Tuning a nanobody against an L7Ae-family ribosomal protein

The surface this nanobody covers is a stretch of beta strand, the helices on either side of it and the loop that trails toward the end of the chain. It offers exposed backbone for hydrogen bonds and a nonpolar patch bordered by charged side chains. The target is a ribosomal protein of the L7Ae/L30e/S12e/Gadd45 family from Thermoanaerobacteraceae, or possibly one domain of it.

Target sequence: MSGIRSVRQYLGLGQRAGQVVSGDFVVRVKLRKKEAHLVIVAGDAAASTVRDIERLAKHASVPVVKFGTKMELGSALGRSPRAVVAVLNKPLADRILEILGGTKGE

Starting nanobody, 117 residues: EVQLVESGGGLVQPGGSLTLSCAASGFTISDRHVAWYRQAPGKKRELVAFIDYLGNTYYMDSVKGRFTISRDNAKNSVYLQMNSLRAEDTAVYYCAAFRNDGYRTSWGQGTLVTVSS

The predicted pose of the binder on its target:
Amino acid sequence: MSGIRSVRQYLGLGQRAGQVVSGDFVVRVKLRKKEAHLVIVAGDAAASTVRDIERLAKHASVPVVKFGTKMELGSALGRSPRAVVAVLNKPLADRILEILGGTKGE
Amino acid sequence: EVQLVESGGGLVQPGGSLTLSCAASGFTISDRHVAWYRQAPGKKRELVAFIDYLGNTYYMDSVKGRFTISRDNAKNSVYLQMNSLRAEDTAVYYCAAFRNDGYRTSWGQGTLVTVSS
């Protein structure tokens, strides 16, 4: 099991626990309500698609990471391809950010 | 070659302050998210603070309110201002920068912070 599996597994667990949401509209809602602790943007998301989300995250002082592809993020959540994901639980966000630091290479 | 070099560590009294630096070479820091980690003897490396490519910051609870991460794009560097230092902050501090696919820079040698009376 690789470090890449670990991020995807935490996203999947978070989705099942109601601690992760995905998609442009709902992520905007969670950012405006100050309910997000971390936003993940797919590396292949178009800049126009995610621009408002990045602006909202900056206003809310919520960190944004670019990670994976739309297909990979969707797959981790049991959904169709997703350009954006928001993590709503701080311990989960902590864990994802720590795991990102533990992986080198591809 | 992509490299980050940590500096600014030293010996400090409890309650004191230090500023750590993380200088990037071989790439531009401005479009990366960057994190500080620390490792005390016999312990696993742990996250301390994170700054994203937009400038948003994130802190572990153990350091929130005492430490500040910042980026200076003109100097291609990231900093960690550490205030109100405690004995439990004693560790080697490392920085890392991340590509959009999650690929992390190689660990450098780190910079030692010792907090003691």

Every structure and binding effect described here is computed, not measured. Residues are numbered sequentially along each chain, without an antibody numbering scheme. Each round makes one or two changes to the baseline, the best design so far.

1. H33V replaces a histidine in the binder's CDR1 that rests against target V65. Does the change enhance binding? Prediction: No, binding is greatly diminished. The variant has no reliable placement on the target. Valine is nonpolar and branches close to the backbone, so it may lack the shape or polarity this spot beside the target's strand needs.

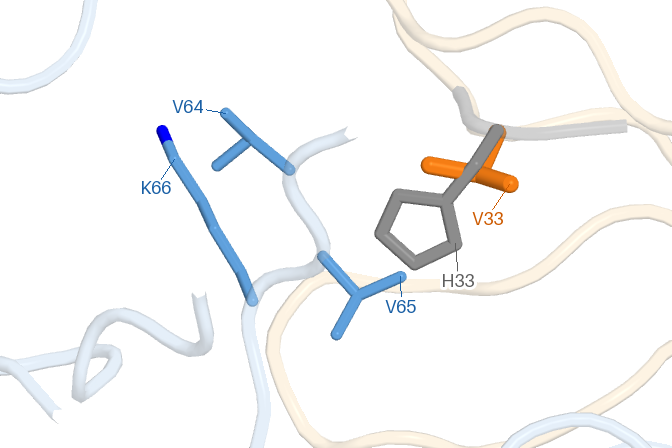
H33V beside target V64, V65 and K66, with the old side chain in gray, the new one in orange and target residues in blue. Only one of the repeated predictions is pictured each time, with dashes for its possible hydrogen bonds; a bond that most other predictions lack is treated as absent in the text.

2. H33V+N100L pairs that substitution with one in CDR3. The histidine touches target V65, and the asparagine touches target K66. Is the pair better, worse or a tie? Prediction: Worse, by a wide margin. Again, no dependable complex emerges. Since H33V does similar damage alone, the result says little about the leucine.

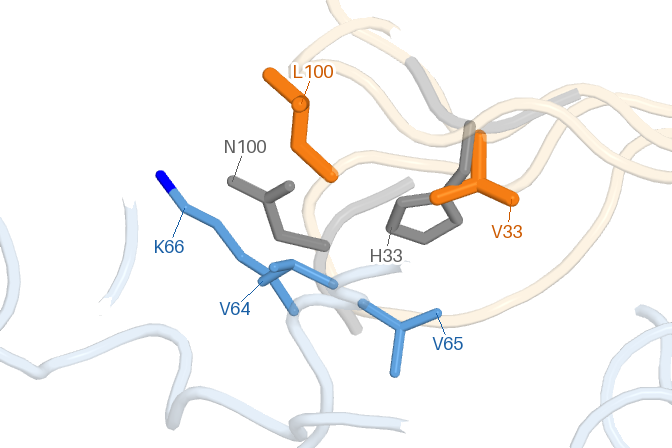
H33V+N100L in an overlay, with target V64, V65 and K66.

3. Y53A+N56M alters CDR2. Binder Y53 hydrogen-bonds to target E54 and lies against E54, V64 and K66, while binder N56 touches target S61 and V62 and bonds to the latter's backbone. Which binds more strongly, variant or baseline? Prediction: The baseline, by far. The variant's position is uncertain. Removing two side chains that each pack and hydrogen-bond is a plausible cause, though their shares cannot be separated.

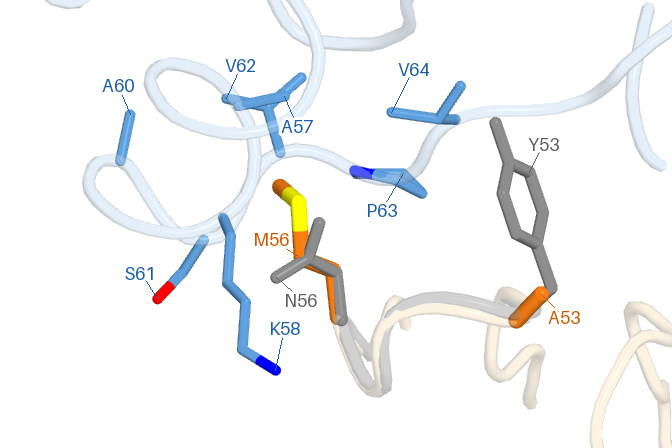
Y53A+N56M in an overlay, with target residues including S61, V62, P63 and V64.

4. R104G removes a CDR3 arginine that contacts target G101 and T103 and hydrogen-bonds to the G101 backbone. Does the variant hold onto the target as well as before? Prediction: Yes, and far better. The glycine makes no lasting contact, but binder Y37, in the framework, now touches target E98 and bonds to its backbone. Shedding a bulky side chain, or loosening the loop, may let the framework settle closer. R104G joins the baseline.

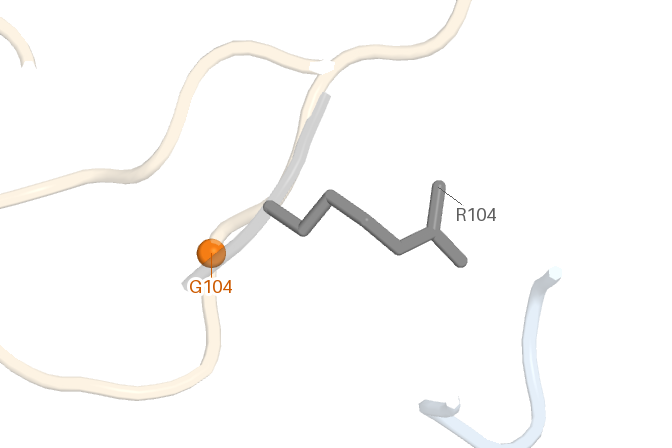
R104G in an overlay, with no target residue near enough to draw.

5. D52Y puts a tyrosine in place of the CDR2 aspartate that hydrogen-bonds to the backbone of target V64. Is binding enhanced? Prediction: No, it is sharply reduced. No trustworthy bound arrangement is found. A large ring probably cannot reproduce the short polar link that aspartate makes to the strand.

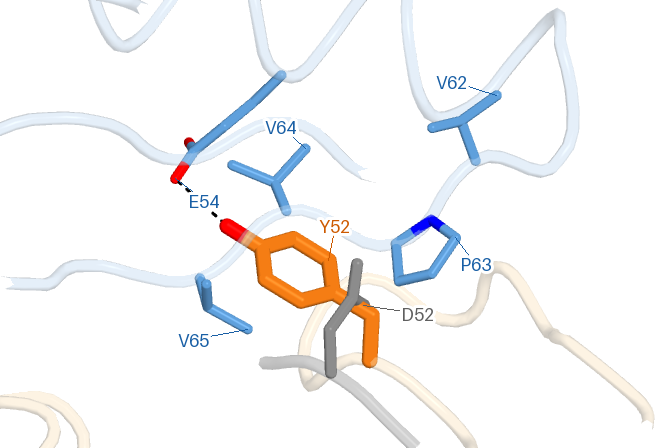
D52Y with target E54 and V62 through V65.

6. Y53M+F98M turns two binder aromatics into methionine. Y53 contacts target E54, V64 and K66, and F98, in CDR3, sits against target L100 and G101. Does this count as better, worse or a tie? Prediction: Much worse. Binder M98 keeps both neighbors and binder T105 gains contact with target G101. However, binder M53 has no stable partner, and the adjacent L54 loses target V64. That suggests trouble in CDR2, although neither change is tested alone.

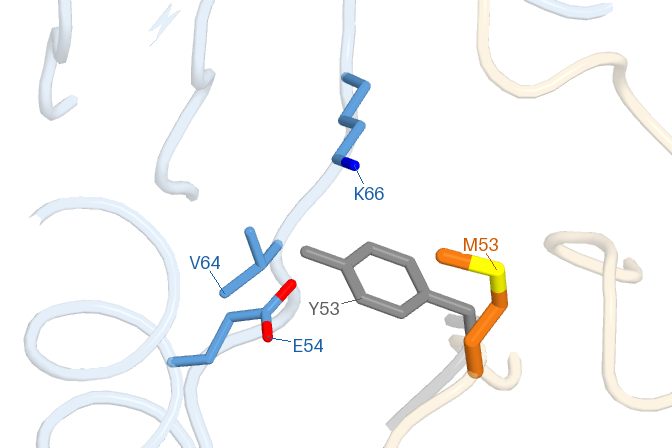
The Y53M change with target E54, V64 and K66.

7. Y53N changes only the tyrosine, with its hydrogen bond to target E54 and its packing across E54, V64 and K66. Which ranks as the stronger binder, Y53N or the baseline? Prediction: The baseline, by a long way. The variant cannot be placed with confidence. Asparagine can form hydrogen bonds, but it likely lacks the reach and broad face of the ring.

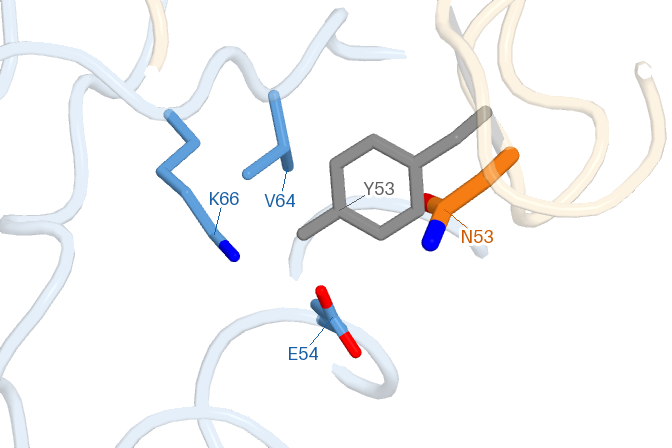
Y53N with target E54, V64 and K66.

8. H33F+L54N spans two binder loops. In this baseline, H33 touches target V65 and bonds to the backbone of target K66. Binder L54, in CDR2, leans on target E54 and V64, and its backbone bonds to target K58. Is the grip as good as before? Prediction: No, it is much weaker. There is no clear binding geometry to inspect. Lost polarity at position 33, lost nonpolar packing at 54, or both could be responsible.

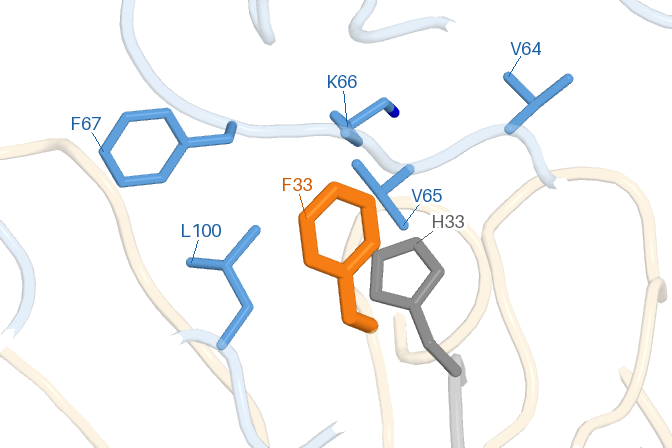
The H33F change with target V64 through F67 and L100.

9. Y53R brings a positive charge to the site where the binder's tyrosine meets target E54, V64 and K66. Does that strengthen binding? Prediction: No, it weakens it greatly. The arginine forms a salt bridge with target E54 but lies near the equally positive K66. Binder L54 also loses target V64, and binder Y37 loses its bond to the target E98 backbone. The salt bridge apparently cannot offset the repulsion and lost packing.

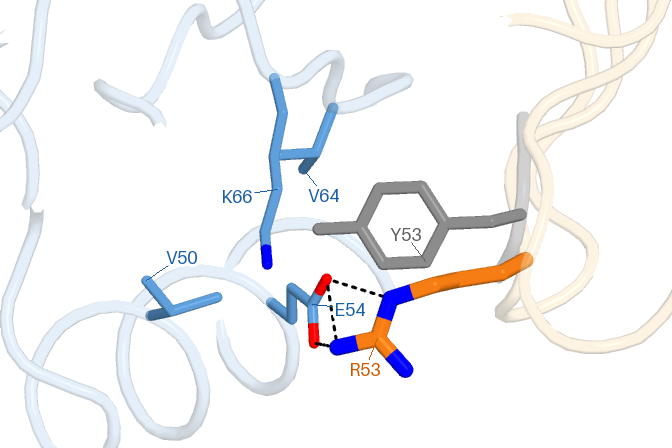
Y53R with target V50, E54, V64 and K66.

10. D52S shortens and neutralizes the binder side chain that bonds to the backbone of target V64. Better, worse or a tie? Prediction: Far worse. No convincing complex results. With both a large ring and a small hydroxyl faring badly here, the site seems to depend on aspartate's particular length or charge.

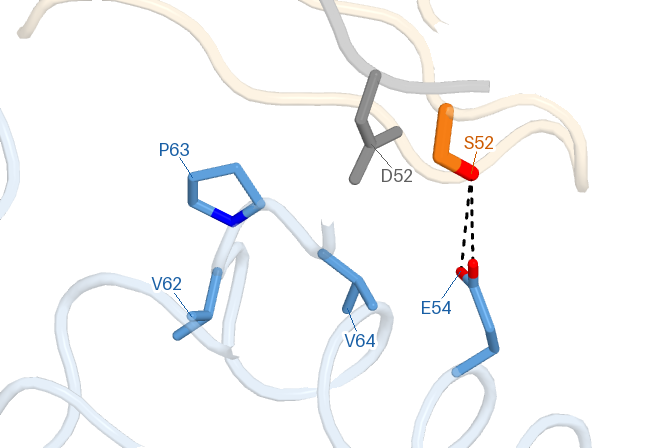
D52S with target E54, V62, P63 and V64.

11. Y58R replaces a CDR2 tyrosine that lies across target P63, K90, D94 and L97 and hydrogen-bonds to both the side chain and backbone of D94. Which binds more tightly, variant or baseline? Prediction: The baseline. The arginine retains the other three neighbors and makes a salt bridge with D94. Meanwhile, binder M60 loses touch with target D94, and binder Y37 loses its bond to target G101. The ring and hydroxyl seem to fit better than a flexible charged chain.

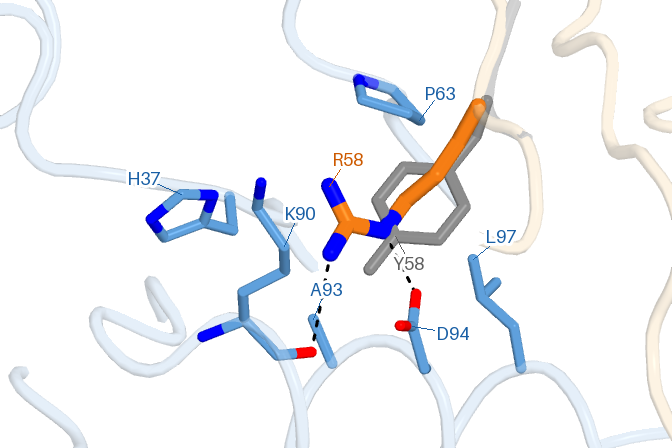
Y58R with target H37, P63, K90, A93, D94 and L97.

12. D52M+G102Y replaces the aspartate bonded to the target V64 backbone and enlarges a CDR3 glycine that only grazes target K66, F67 and G68. Does the binder hold on as well as before? Prediction: No, far less well. Its placement is unresolved. Methionine cannot supply the aspartate's hydrogen bond, which fits the earlier results at position 52, but the added tyrosine may also contribute.

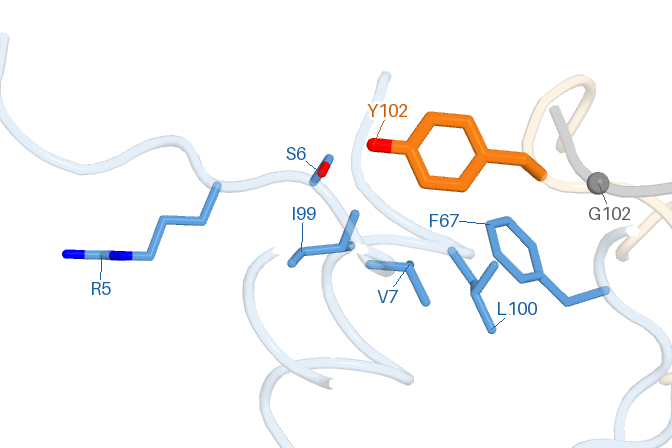
The G102Y change with target R5, S6, V7, F67, I99 and L100.

13. H33N puts a small amide in place of the histidine that touches target V65 and bonds to the K66 backbone. Is binding enhanced by this variant? Prediction: Yes, it is enhanced. The asparagine bonds to the backbone of target V64 instead. The backbone of binder Y59 gains a bond to target K90, while binder Y53 stops packing against target K66. A compact polar group appears to suit the strand in a way valine does not. H33N is carried forward alongside R104G.

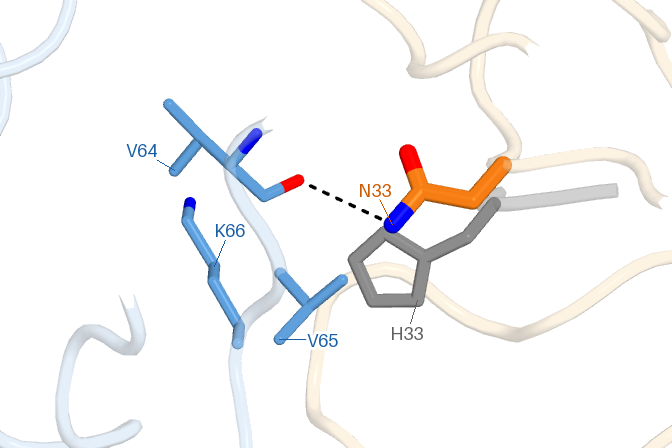
H33N with target V64, V65 and K66.

14. L54F enlarges the binder leucine that nestles against target E54 and V64 and bonds through its backbone to target K58. Is the result better, worse or a tie? Prediction: Worse, and substantially so. The variant has no well-defined position on the target. Phenylalanine is still nonpolar, so the likely problem is its size or rigid shape.

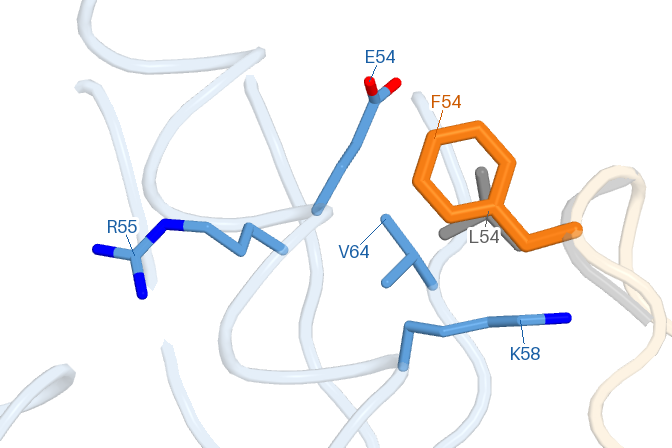
L54F in an overlay, with target E54, R55, K58 and V64.

15. N100Q lengthens a CDR3 asparagine that now only brushes target K66. Which binds more strongly, this variant or the baseline? Prediction: Neither; they look equivalent. Glutamine brushes K66 just as lightly, and binder E46 comes near target E98, another negative charge. A similar amide at such a marginal contact probably matters little. The baseline keeps N100.

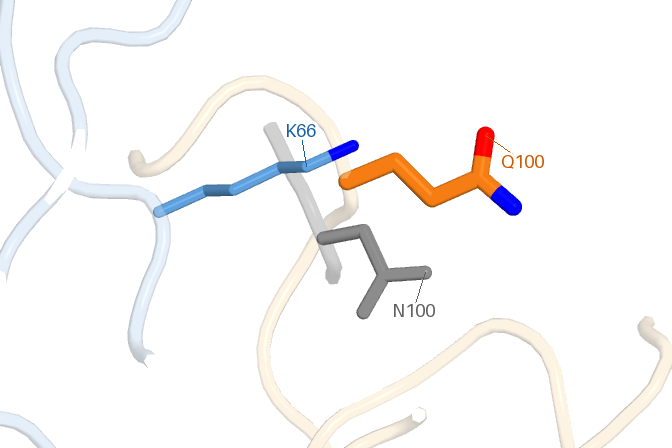
N100Q with target K66.

16. G55W adds a large ring at a CDR2 glycine that has no consistent target contact. Does the nanobody keep its hold as well as before? Prediction: No, it holds on less well. The tryptophan just skims target K58, and binder T105 gains contact with target G101. These contacts do not explain the decline; the loop may need glycine's backbone freedom.

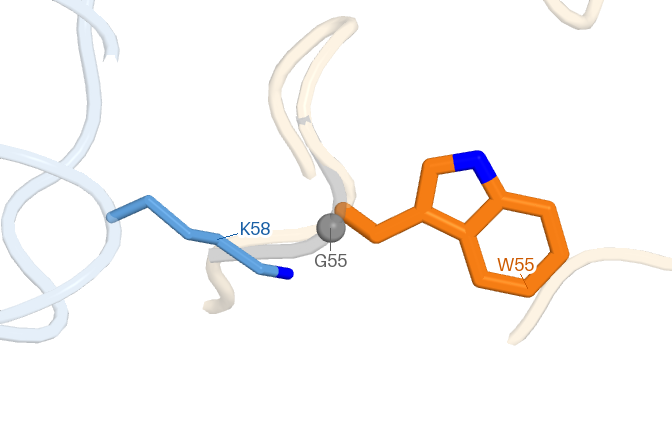
G55W with target K58.

17. L54I+F98D reshapes the binder leucine against target E54 and V64, and puts an acid in place of the phenylalanine against target L100 and G101. Does the pair improve binding? Prediction: No, binding falls steeply. No reliable pose is available. A charge beside target L100 could be costly, as could isoleucine's different branching, and this round cannot tell them apart.

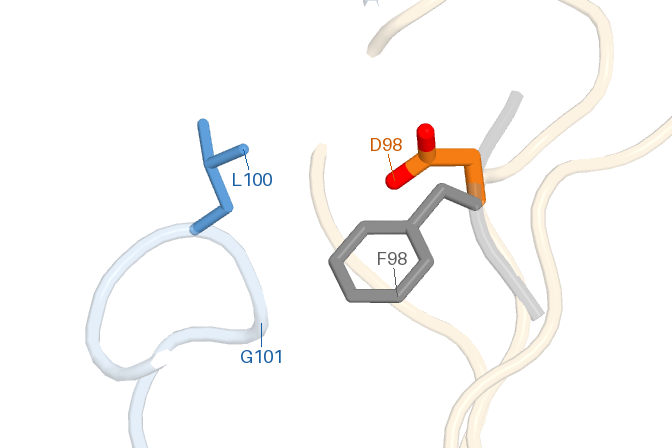
The F98D change in an overlay, with target L100 and G101.

18. T105S trims a methyl group from a CDR3 threonine in faint contact with target L100 and G101. Is it better, worse or a tie? Prediction: A tie. The serine hydrogen-bonds to the backbone of target G101, but that may merely replace a bond to water. The baseline keeps T105.

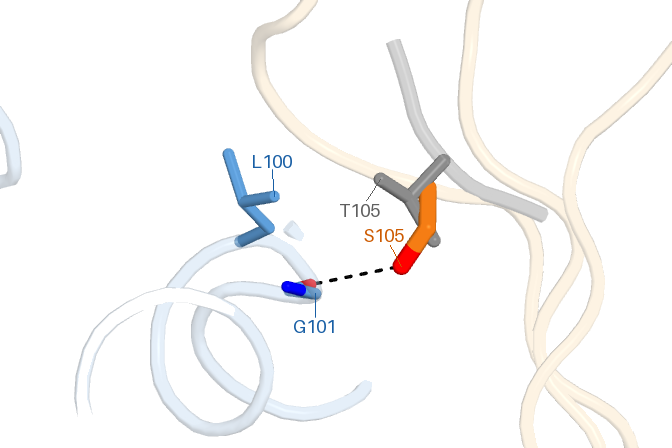
T105S with target L100 and G101.

19. V34L+F98L changes a CDR1 valine with no persistent target contact, along with the phenylalanine resting on target L100 and G101. Which is the stronger binder, variant or baseline? Prediction: The variant appears stronger. Binder L98 keeps contact with target L100, while binder T105 now packs against target G101 and bonds to its backbone. The smaller residue at 98 may make room for T105, or binder L34 may adjust the fold from within. Neither change is isolated, and both are kept.

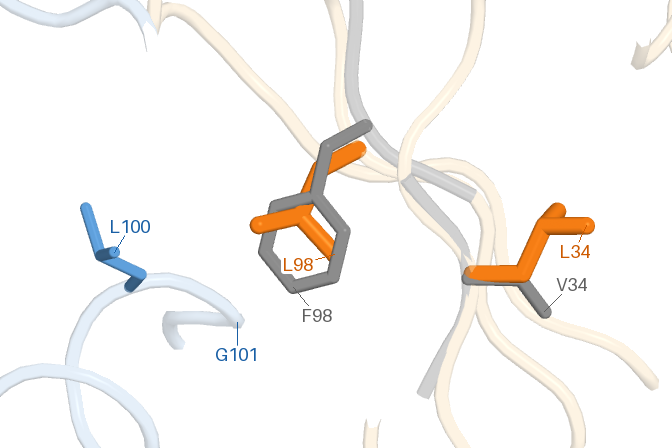
V34L+F98L with target L100 and G101.

The best design overall is H33N+V34L+F98L+R104G, which has a confidently modelled interface and is predicted to bind far better than the starting nanobody.

Final sequence: EVQLVESGGGLVQPGGSLTLSCAASGFTISDRNLAWYRQAPGKKRELVAFIDYLGNTYYMDSVKGRFTISRDNAKNSVYLQMNSLRAEDTAVYYCAALRNDGYGTSWGQGTLVTVSS

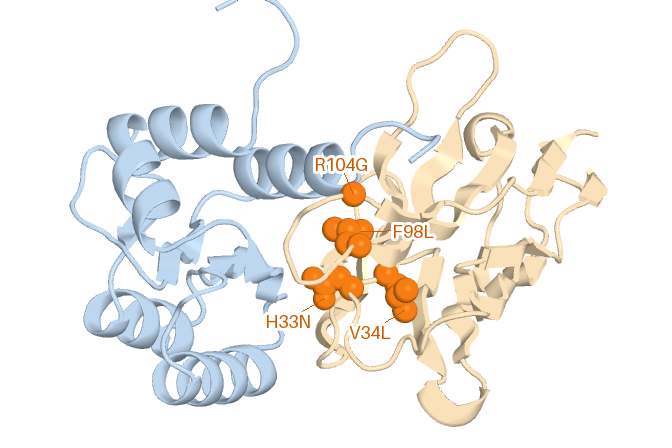
The whole final complex, with the target in pale blue, the binder in pale orange and the side chains that differ from the start as orange spheres.

What does this target want from a binder? The predictions favor a closely fitted CDR2: aspartate at 52 for the target V64 backbone, tyrosine at 53 and leucine at 54 against target E54 and V64, glycine at 55, and tyrosine at 58 between target P63 and the helix carrying D94. Next door in CDR1, they favor a small polar asparagine at 33. Binder Y37, L47, F50, N56 and D61 also carry the modelled interface, though none is varied alone.

In CDR3, the predictions favor less bulk: glycine at 104 and, at least alongside binder L34, leucine at 98. Conservative swaps at binder positions 100 and 105 make little difference. The changes to avoid are valine at 33, larger rings at 54 or 55, and any of the replacements tried at 52 or 53. Trading either of the tested CDR2 tyrosines for arginine gains a salt bridge, yet lowers predicted binding both times.